# Reading an Interface One Change at a Time: A Minibinder for a DUF1801 Domain-Containing Protein

The target is the DUF1801 domain-containing protein from a Nanoarchaeales archaeon, and the binder is a minibinder of 70 residues.

Target sequence: MKHTKFENLDVKREYYKFPKKMQTKMLELREIIFEVANNNKNIGKISETLKWGEPTYQANQSKTGSPIKINYKQEMGTNFSMYVMSSTDLIETFKKNYPKTFYYTGTREVIINSNKKIPRKEIYHCIELALTYKFKETSKKKK

Starting binder sequence, the first current lead: MKLTKKDLKEIRNLLFDLKFDVKPSELSEEEQEAYNYLQDVVRKGNVEVDEDEFEERYDLIEKRIEEAIQ

Predicted structure:
Amino acid sequence: MKHTKFENLDVKREYYKFPKKMQTKMLELREIIFEVANNNKNIGKISETLKWGEPTYQANQSKTGSPIKINYKQEMGTNFSMYVMSSTDLIETFKKNYPKTFYYTGTREVIINSNKKIPRKEIYHCIELALTYKFKETSKKKK
Amino acid sequence: MKLTKKDLKEIRNLLFDLKFDVKPSELSEEEQEAYNYLQDVVRKGNVEVDEDEFEERYDLIEKRIEEAIQ
Repeated sequence: MKHTKFENLDVKREYYKFPKKMQTKMLELREIIFEVANNNKNIGKISETLKWGEPTYQANQSKTGSPIKINYKQEMGTNFSMYVMSSTDLIETFKKNYPKTFYYTGTREVIINSNKKIPRKEIYHCIELALTYKFKETSKKKK
Repeated sequence: MKLTKKDLKEIRNLLFDLKFDVKPSELSEEEQEAYNYLQDVVRKGNVEVDEDEFEERYDLIEKRIEEAIQ
């Protein structure tokens, strides 16, 4: 078995509801998230939960970073998505580093085609940027 | 007030961010009502809304997101 053990059985059940081709690729992305966290002490342990029915990954120890969501819906066809918080500039950063590697929509979505090999180095870097993201708002009041 | 397509996009982004950090069971009754109101606005689209009610409900969700981020 190549996959990190599911401590949260509700998340496990959600993954196994996805179509099998999608399931394999989405589980691969999941493993990369844990790999990034294991290799970066500033991230620490990942909390894996369902939030609003979607697998969600958050770096609890660092208290920083954008959480990451992974999801698939039937209307996405052969694509699945990794999401980051829309209030970040992460999608713009990903576009600058990897303009042709992924398809992007809006300010929160990285679209990954399940029929292609996952670009491991690129997605690893994107995940690390997300999980170490520093929210910069603190000194300014609500406008 | 009449909401633009840009306004609707901003509302969708706000509701999406709420879903990252807050479970439905963690919303107060007032917050749940604000969420439902904003979701209905987005679902209907081309909607004219009361400015004071819209701002109140929008600010409530925005405040909840800020609290969740720490």

Every structure and every outcome below is computed, not measured, and any of them could be mistaken.

## The end of helix 3

Ile69 is the next-to-last residue of the binder, at the end of its third helix. The model of the current lead does not settle on one way of docking, so no target contact can be assigned to this side chain. The first candidate swaps the greasy isoleucine for a long, positively charged arginine. Does I69R improve predicted binding to the target?

Prediction: No, it is roughly neutral, and the current lead stays as it is. In the new model, Arg69 rests against the target's Phe135. Arginine's long chain can lie along an aromatic ring, which may offset the loss of an oily residue, though the lead offers no settled contact to compare with.

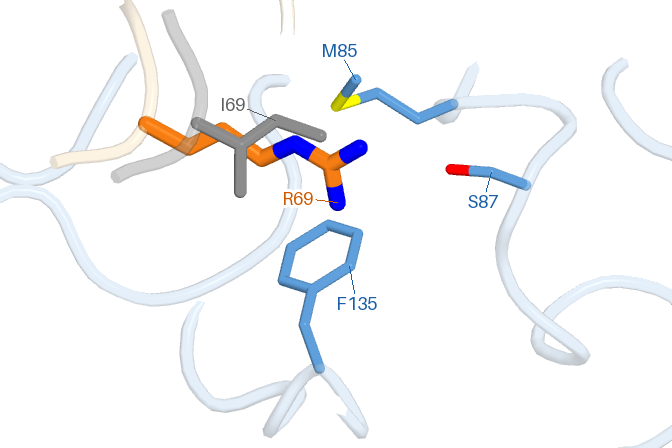
Close-up of I69R, with the old side chain in gray, the new one in orange and the target's Met85, Ser87 and Phe135 in blue. Dashes in these pictures mark polar contacts in a single prediction; the text counts only contacts that most of the models share.

## Position 20, near the end of helix 1

Phe20 sits close to the end of the binder's first helix. It too lacks a dependable contact in the current lead, because the docking is unsettled. The change to tyrosine keeps the aromatic ring and adds a polar hydroxyl group. When you have a moment, how does the F20Y candidate compare with the current lead in predicted affinity?

Prediction: It falls short of the lead, which is kept. Tyr20 has no reliable placement either, so the contacts cannot explain the drop. One tentative reading is that the added polar group is unwelcome here.

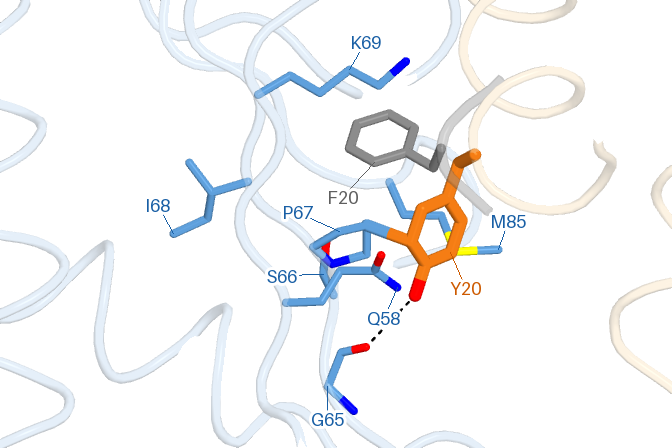
Close-up of F20Y, with the target's Gln58, Gly65, Ser66, Pro67, Ile68, Lys69 and Met85 drawn.

The next candidate goes back to the same phenylalanine, still without an assignable contact, and replaces it with glutamate, which is negatively charged and has no ring. In what direction, if any, would F20E move predicted binding?

Prediction: Downward, so Phe20 remains in the lead. Glu20 finds no settled place in the model. The result fits the idea that this position prefers an apolar side chain, but with no trustworthy contacts on either side, that is only an inference.

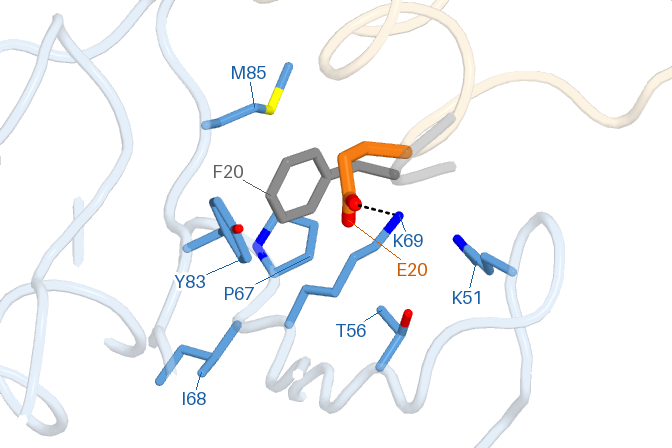
Close-up of F20E, with the target's Lys51, Thr56, Pro67, Ile68, Lys69, Tyr83 and Met85 drawn.

## Helix 2, the middle of helix 1 and the chain end

Tyr35 lies in the binder's second helix. In the current lead its partner on the target, if it has one, cannot be named with confidence. The change trades a large aromatic side chain for a smaller, negatively charged one. Does Y35E improve predicted binding?

Prediction: No, it makes binding worse, and Tyr35 stays. The new model gives Glu35 no dependable contact. Losing the aromatic surface may be the cost, but the contacts do not show it.

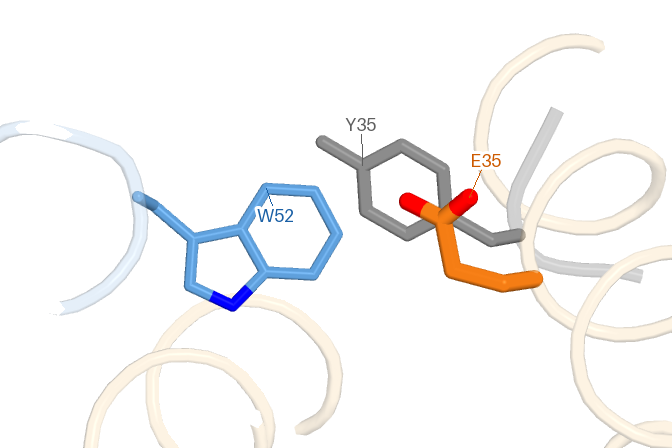
Close-up of Y35E, with the target's Trp52 drawn.

Asn13 is in the middle of the first helix, and its surroundings in the current lead are equally uncertain. Serine is also polar and uncharged, but it is shorter and lacks the amide group. How does the N13S candidate compare with the current lead in predicted affinity?

Prediction: It comes out behind, and the lead is unchanged. Ser13 has no settled contact in the model. Asparagine's larger amide offers more scope for hydrogen bonding than a hydroxyl does, which might matter here, but the contacts leave the question open.

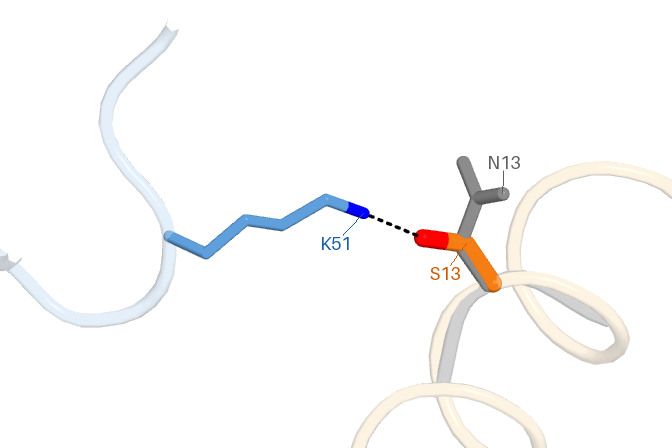
Close-up of N13S, with the old binder laid onto the new pose and the target's Lys51 drawn.

Gln70 is the binder's final residue, in the short loose end after helix 3. It has no assignable contact in the current lead. The change to glutamate keeps the size almost the same and adds a negative charge. In what direction, if any, would Q70E move predicted binding?

Prediction: In no clear direction; it stays put, and so does the lead. Glu70 gains no reliable contact. A chain end that is free to move may simply have little influence on the interface.

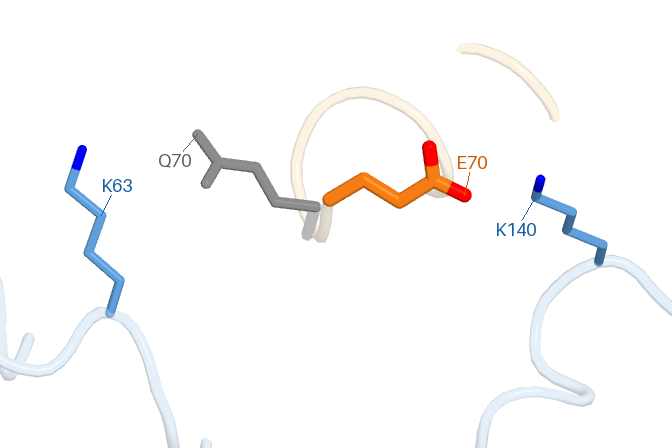
Close-up of Q70E, with the target's Lys63 and Lys140 drawn.

## The turn after helix 1, and helix 1 again

Pro24 sits in the loop that follows the first helix. The docking of the current lead is still unsettled, so its contacts are unknown. This candidate replaces the compact, rigid proline with tryptophan, the largest aromatic side chain. Does P24W improve predicted binding?

Prediction: No, it is roughly neutral, and Pro24 is kept. Trp24 does find a partner in the new model, lying against the target's Trp52. Two aromatic side chains can sit well together, yet the contact brings no predicted gain, and the model does not show why.

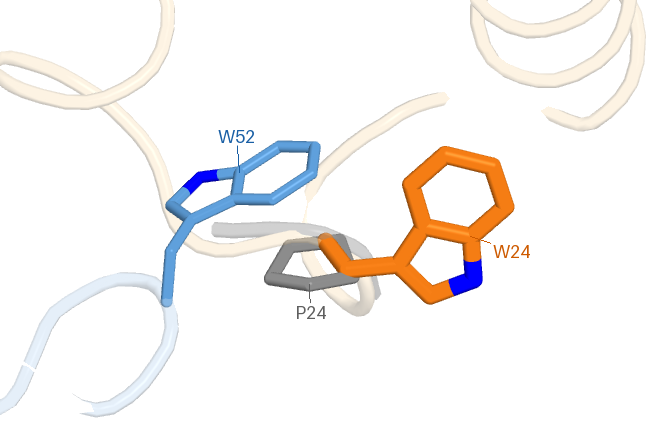
Close-up of P24W, with the target's Trp52 drawn.

Position 20 returns with a different replacement. The current lead still has Phe20, with no settled contact. Leucine is apolar like phenylalanine, but it is smaller, branched and has no ring. How does the F20L candidate compare with the current lead in predicted affinity?

Prediction: It outperforms the lead by a large margin and becomes the new current lead. The modelled docking is now well defined, and Leu20 nestles against the target's Pro67, Lys69, Val84 and Met85. A likely reason is that a smaller oily side chain suits this mostly apolar patch better than a bulky ring.

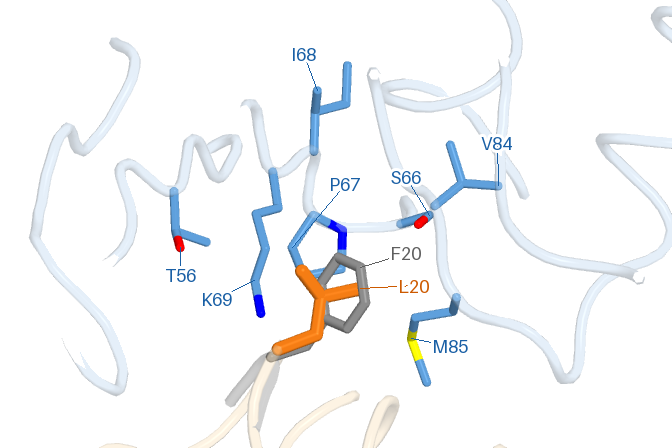
Close-up of F20L, with the target's Thr56, Ser66, Pro67, Ile68, Lys69, Val84 and Met85 drawn.

The next candidate trims that leucine to alanine. In the current lead, Leu20 touches the target's Pro67, Lys69, Val84 and Met85. Alanine is still apolar, but it keeps only a single methyl group. In what direction, if any, would L20A move predicted binding?

Prediction: Sharply downward, so Leu20 stays. The model no longer settles on a docking, and Ala20 has no dependable contact. Being apolar is apparently not enough: alanine is probably too small to cover the surface that leucine reaches.

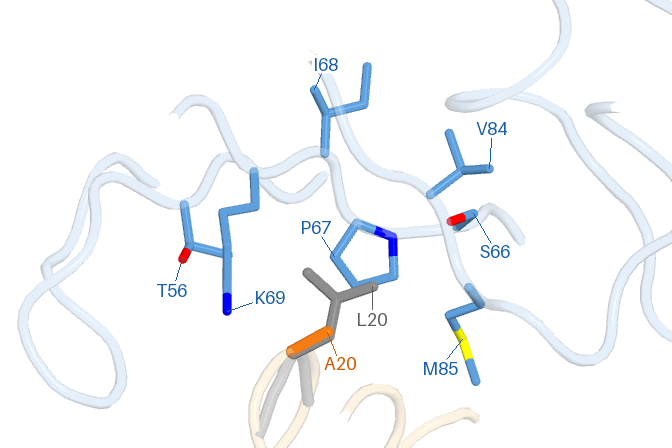
Close-up of L20A, with the variant laid onto the earlier design's pose and the target's Thr56, Ser66, Pro67, Ile68, Lys69, Val84 and Met85 drawn.

One residue earlier in helix 1 is Lys19, whose side chain lies against the target's Trp52 in the current lead. The change replaces a flexible, positively charged chain with a bulkier aromatic one. Does K19Y improve predicted binding?

Prediction: No, it makes binding much worse, and Lys19 is retained. The contact with Trp52 is gone, and the docking as a whole becomes uncertain. Tyrosine lacks lysine's long, flexible chain and its charge, and either loss could be to blame; the model does not separate them.

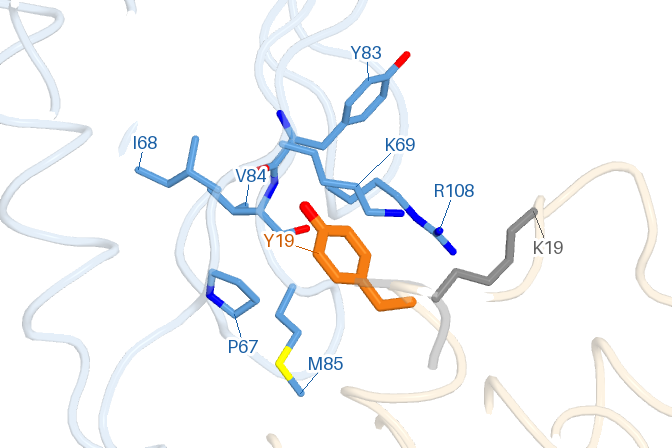
Close-up of K19Y, with the target's Pro67, Ile68, Lys69, Tyr83, Val84, Met85 and Arg108 drawn.

## Helix 3 and helix 1, in turn

Glu66 is in helix 3, one turn before Ile69. In the current lead it makes no lasting contact with the target. Isoleucine would replace its negative charge with a branched, oily side chain. How does the E66I candidate compare with the current lead in predicted affinity?

Prediction: It falls short, and Glu66 stays. Ile66 makes no lasting contact either. The visible difference is elsewhere: the binder's Lys23 no longer touches the target's Thr49. How a change at position 66 would cause that is not clear from the contacts.

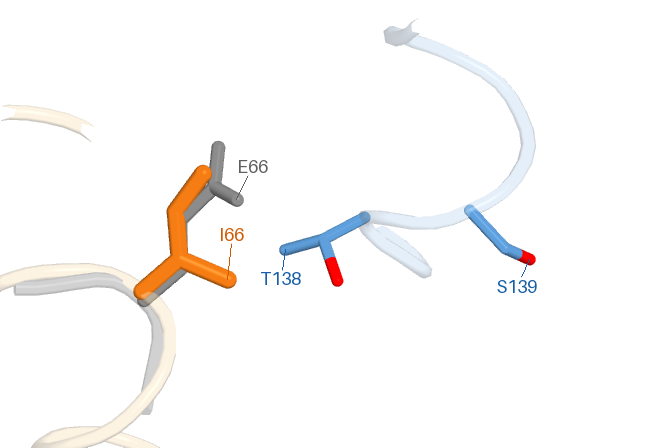
Close-up of E66I, with the target's Thr138 and Ser139 drawn.

Lys19 comes up again. It still lies against the target's Trp52 in the current lead, and this time the replacement is glutamate, which reverses the charge. In what direction, if any, would K19E move predicted binding?

Prediction: Strongly downward, so the lead keeps its lysine. Once again the contact with Trp52 disappears and no confident docking remains. A negative charge may suit this spot poorly, but the neutral tyrosine also fails here in the predictions, so charge reversal cannot be the whole story.

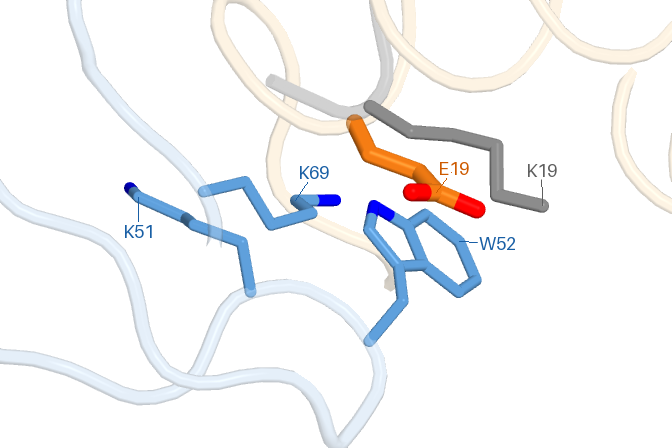
Close-up of K19E, with the target's Lys51, Trp52 and Lys69 drawn.

Back at the end of helix 3, Ile69 now has partners that can be named: the target's Met85 and Phe135. Valine has the same branched, oily character and is one carbon shorter. Does I69V improve predicted binding?

Prediction: No, it makes binding worse, and Ile69 is kept. Val69 still touches both Met85 and Phe135. The losses are in helix 1 and the loop after it, where Leu20 leaves Val84, Asp21 leaves Met85 and Lys23 leaves Thr49. The shorter side chain may fill the space less well, although its own list of partners is unchanged.

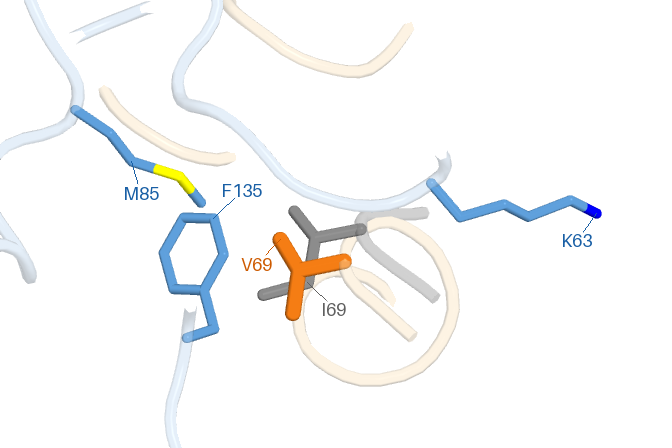
Close-up of I69V, with the target's Lys63, Met85 and Phe135 drawn.

The next candidate tests Leu20 with a long, positively charged side chain. The leucine rests on the target's Pro67, Lys69, Val84 and Met85. How does the L20R candidate compare with the current lead in predicted affinity?

Prediction: It falls far behind, and Leu20 remains. Arg20 has no dependable place in the model. A charged group is a poor match for a largely apolar patch, and the positively charged Lys69 close by would probably not welcome it.

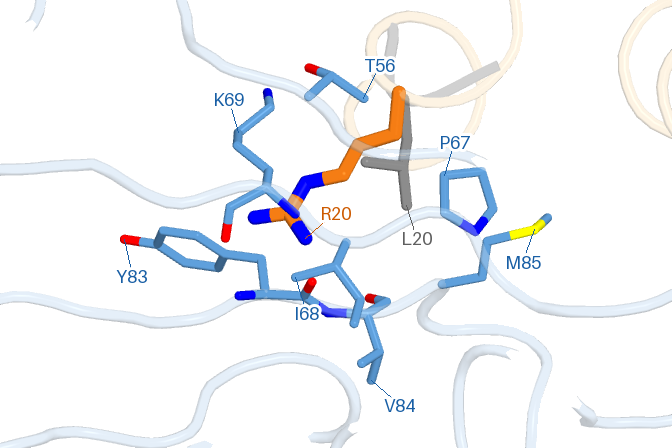
Close-up of L20R, with the variant laid onto the earlier design's pose and the target's Thr56, Pro67, Ile68, Lys69, Tyr83, Val84 and Met85 drawn.

## Position 21, where helix 1 ends

Asp21 is beside Leu20 at the end of the first helix. In the current lead its backbone forms a hydrogen bond with the target's Lys51, and its side chain touches Met85. The change replaces a small, negatively charged residue with a large, oily aromatic one. In what direction, if any, would D21F move predicted binding?

Prediction: Upward, and the candidate becomes the new current lead. Phe21 reaches both Pro67 and Met85 on the target. The backbone hydrogen bond to Lys51 is absent from this model, and Leu20 no longer touches Val84, so the gain comes despite some losses. The likely reason is that an apolar ring matches Pro67 and Met85 better than a charged group does.

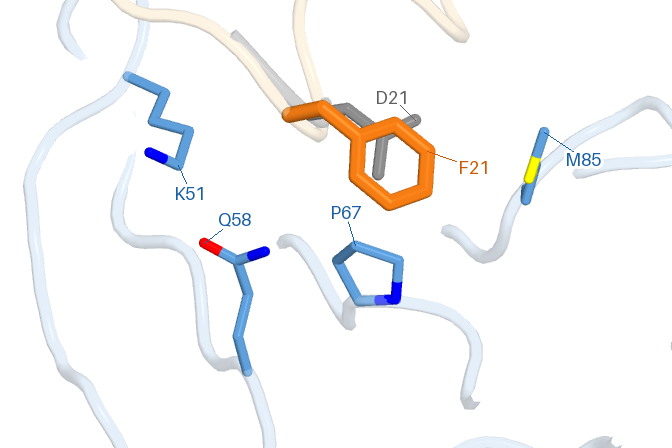
Close-up of D21F, with the target's Lys51, Gln58, Pro67 and Met85 drawn.

The same position is changed again, starting from the phenylalanine that touches Pro67 and Met85. Tyrosine keeps the ring and adds a hydroxyl. Does F21Y improve predicted binding?

Prediction: No, it is roughly neutral, and the lead keeps Phe21. Tyr21 holds on to Pro67 and Met85, and its backbone hydrogen bond to Lys51 is present in this model. The binder's Phe16 also picks up a contact with Lys69. The shared aromatic ring probably does most of the work, with the hydroxyl adding little.

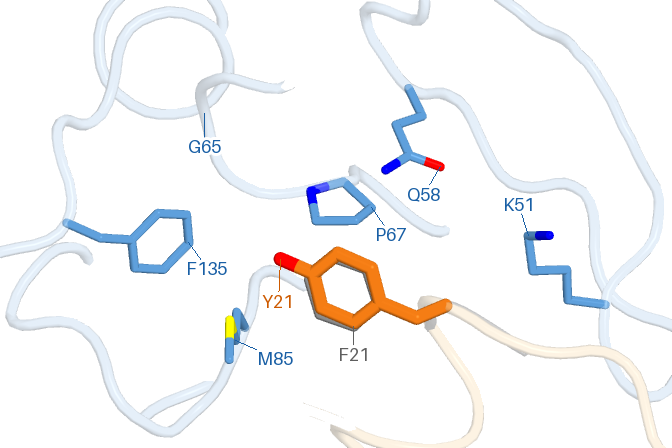
Close-up of F21Y, with the target's Lys51, Gln58, Gly65, Pro67, Met85 and Phe135 drawn.

## The outer edges: helix 3 and the loop

In the current lead, Ile69 rests against the target's Phe135. This candidate puts a larger aromatic side chain at the end of helix 3. How does I69F compare with the current lead in predicted affinity?

Prediction: It falls short, and Ile69 stays. Phe69 keeps the contact with Phe135 and adds one with Met85, so a simple list of partners would suggest the opposite. The bulkier ring may fit less comfortably, but the contacts themselves do not explain the result.

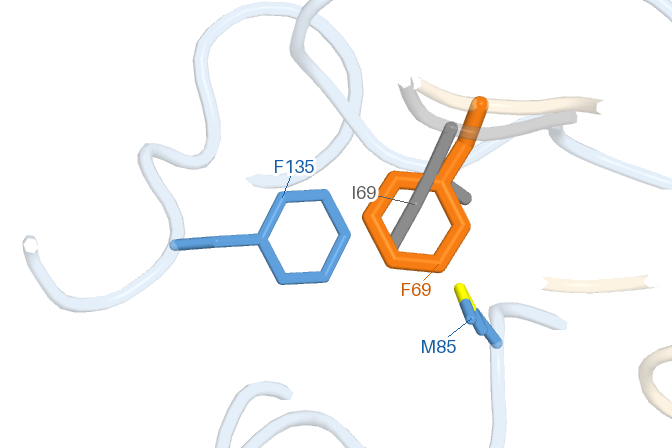
Close-up of I69F, with the target's Met85 and Phe135 drawn.

Pro24, in the loop after helix 1, now has a clear partner in the target's Trp52. Valine is similar in size and also apolar, but it lacks the ring that makes proline rigid. In what direction, if any, would P24V move predicted binding?

Prediction: Downward, so the lead keeps its proline. Val24 still touches Trp52, which means the contact list does not account for the drop. A more flexible loop is one possible cause, though the model does not demonstrate it.

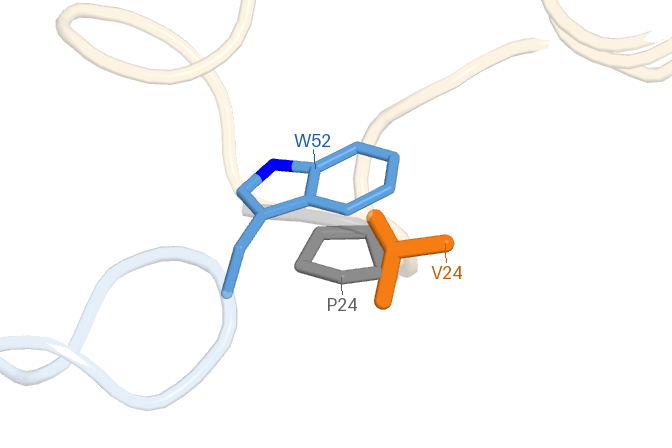
Close-up of P24V, with the target's Trp52 drawn.

Lys23 is the neighbouring loop residue, and in the current lead it touches the target's Thr49. Asparagine is shorter, uncharged and carries a polar amide. Does K23N improve predicted binding?

Prediction: Yes, and the candidate becomes the new current lead. The side chain of Asn23 forms hydrogen bonds with the backbone of the target's Leu50 and Trp52, and it also touches Lys51. Elsewhere, the binder's Glu26 gains a salt bridge with Lys51, while Leu27 loses its contact with Trp52. The amide's ability to hydrogen-bond is a likely contributor, but its share cannot be separated from that of the new salt bridge.

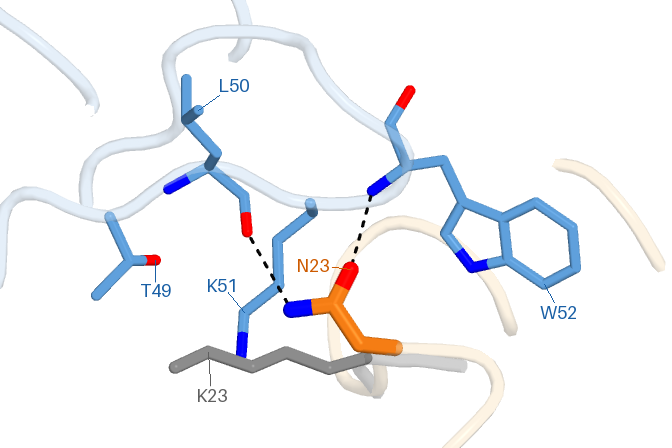
Close-up of K23N, with the target's Thr49, Leu50, Lys51 and Trp52 drawn.

## The whole interface

The best design overall is this one, which carries F20L, D21F and K23N together. It is predicted to bind far better than the starting design, with a confidently modelled interface.

Final binder sequence: MKLTKKDLKEIRNLLFDLKLFVNPSELSEEEQEAYNYLQDVVRKGNVEVDEDEFEERYDLIEKRIEEAIQ

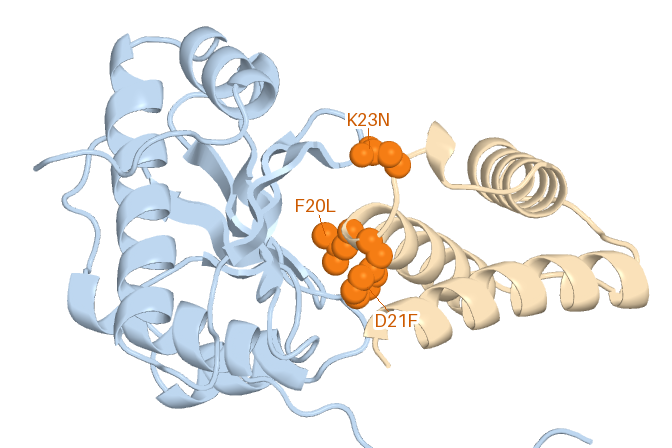
The whole final complex, with the target in pale blue, the binder in pale orange and the side chains that differ from the start shown as orange spheres.

## What this target wants from a binder

The predictions favor an oily center at the end of helix 1. Position 20 calls for leucine, which in the final model touches the target's Pro67, Lys69 and Met85. Alanine and arginine there are both predicted to be far worse, so the side chain should be apolar and of middling size. Position 21 favors an aromatic residue against Pro67 and Met85: phenylalanine is predicted to beat aspartate, and tyrosine does about as well.

Around that center, the target's Trp52 is a landmark. Lys19, Pro24 and Tyr35 all touch it in the final model. Lysine is strongly favored at position 19 over both tyrosine and glutamate. Proline is favored over valine at position 24, while tryptophan there is neutral, though only in the unsettled starting design. Position 23 favors a short, polar, uncharged side chain that can hydrogen-bond to the target's backbone, and a negative charge at position 26 can pair with Lys51. The benefit of these last two features is predicted only for the pair together.

At the end of helix 3, position 69 favors isoleucine against Met85 and Phe135, with valine and phenylalanine both predicted to be worse. Arginine is neutral there, but again only in the starting design. At position 66, replacing glutamate with an oily residue is best avoided, even though no direct contact explains why.

Farther along helix 1, the final model shows polar contacts worth keeping. Asn13 bonds with Ser86 and Arg108, and Asp17 bonds with Ser86 and Ser87. Serine at position 13 is predicted to be worse, though this was tried only before the docking had settled, and Asp17 was never varied, so its importance is inferred from its contacts alone.

The broad lesson is that the predictions reward fit more than the number of contacts. Several changes keep or even add partners and are still predicted to bind less well.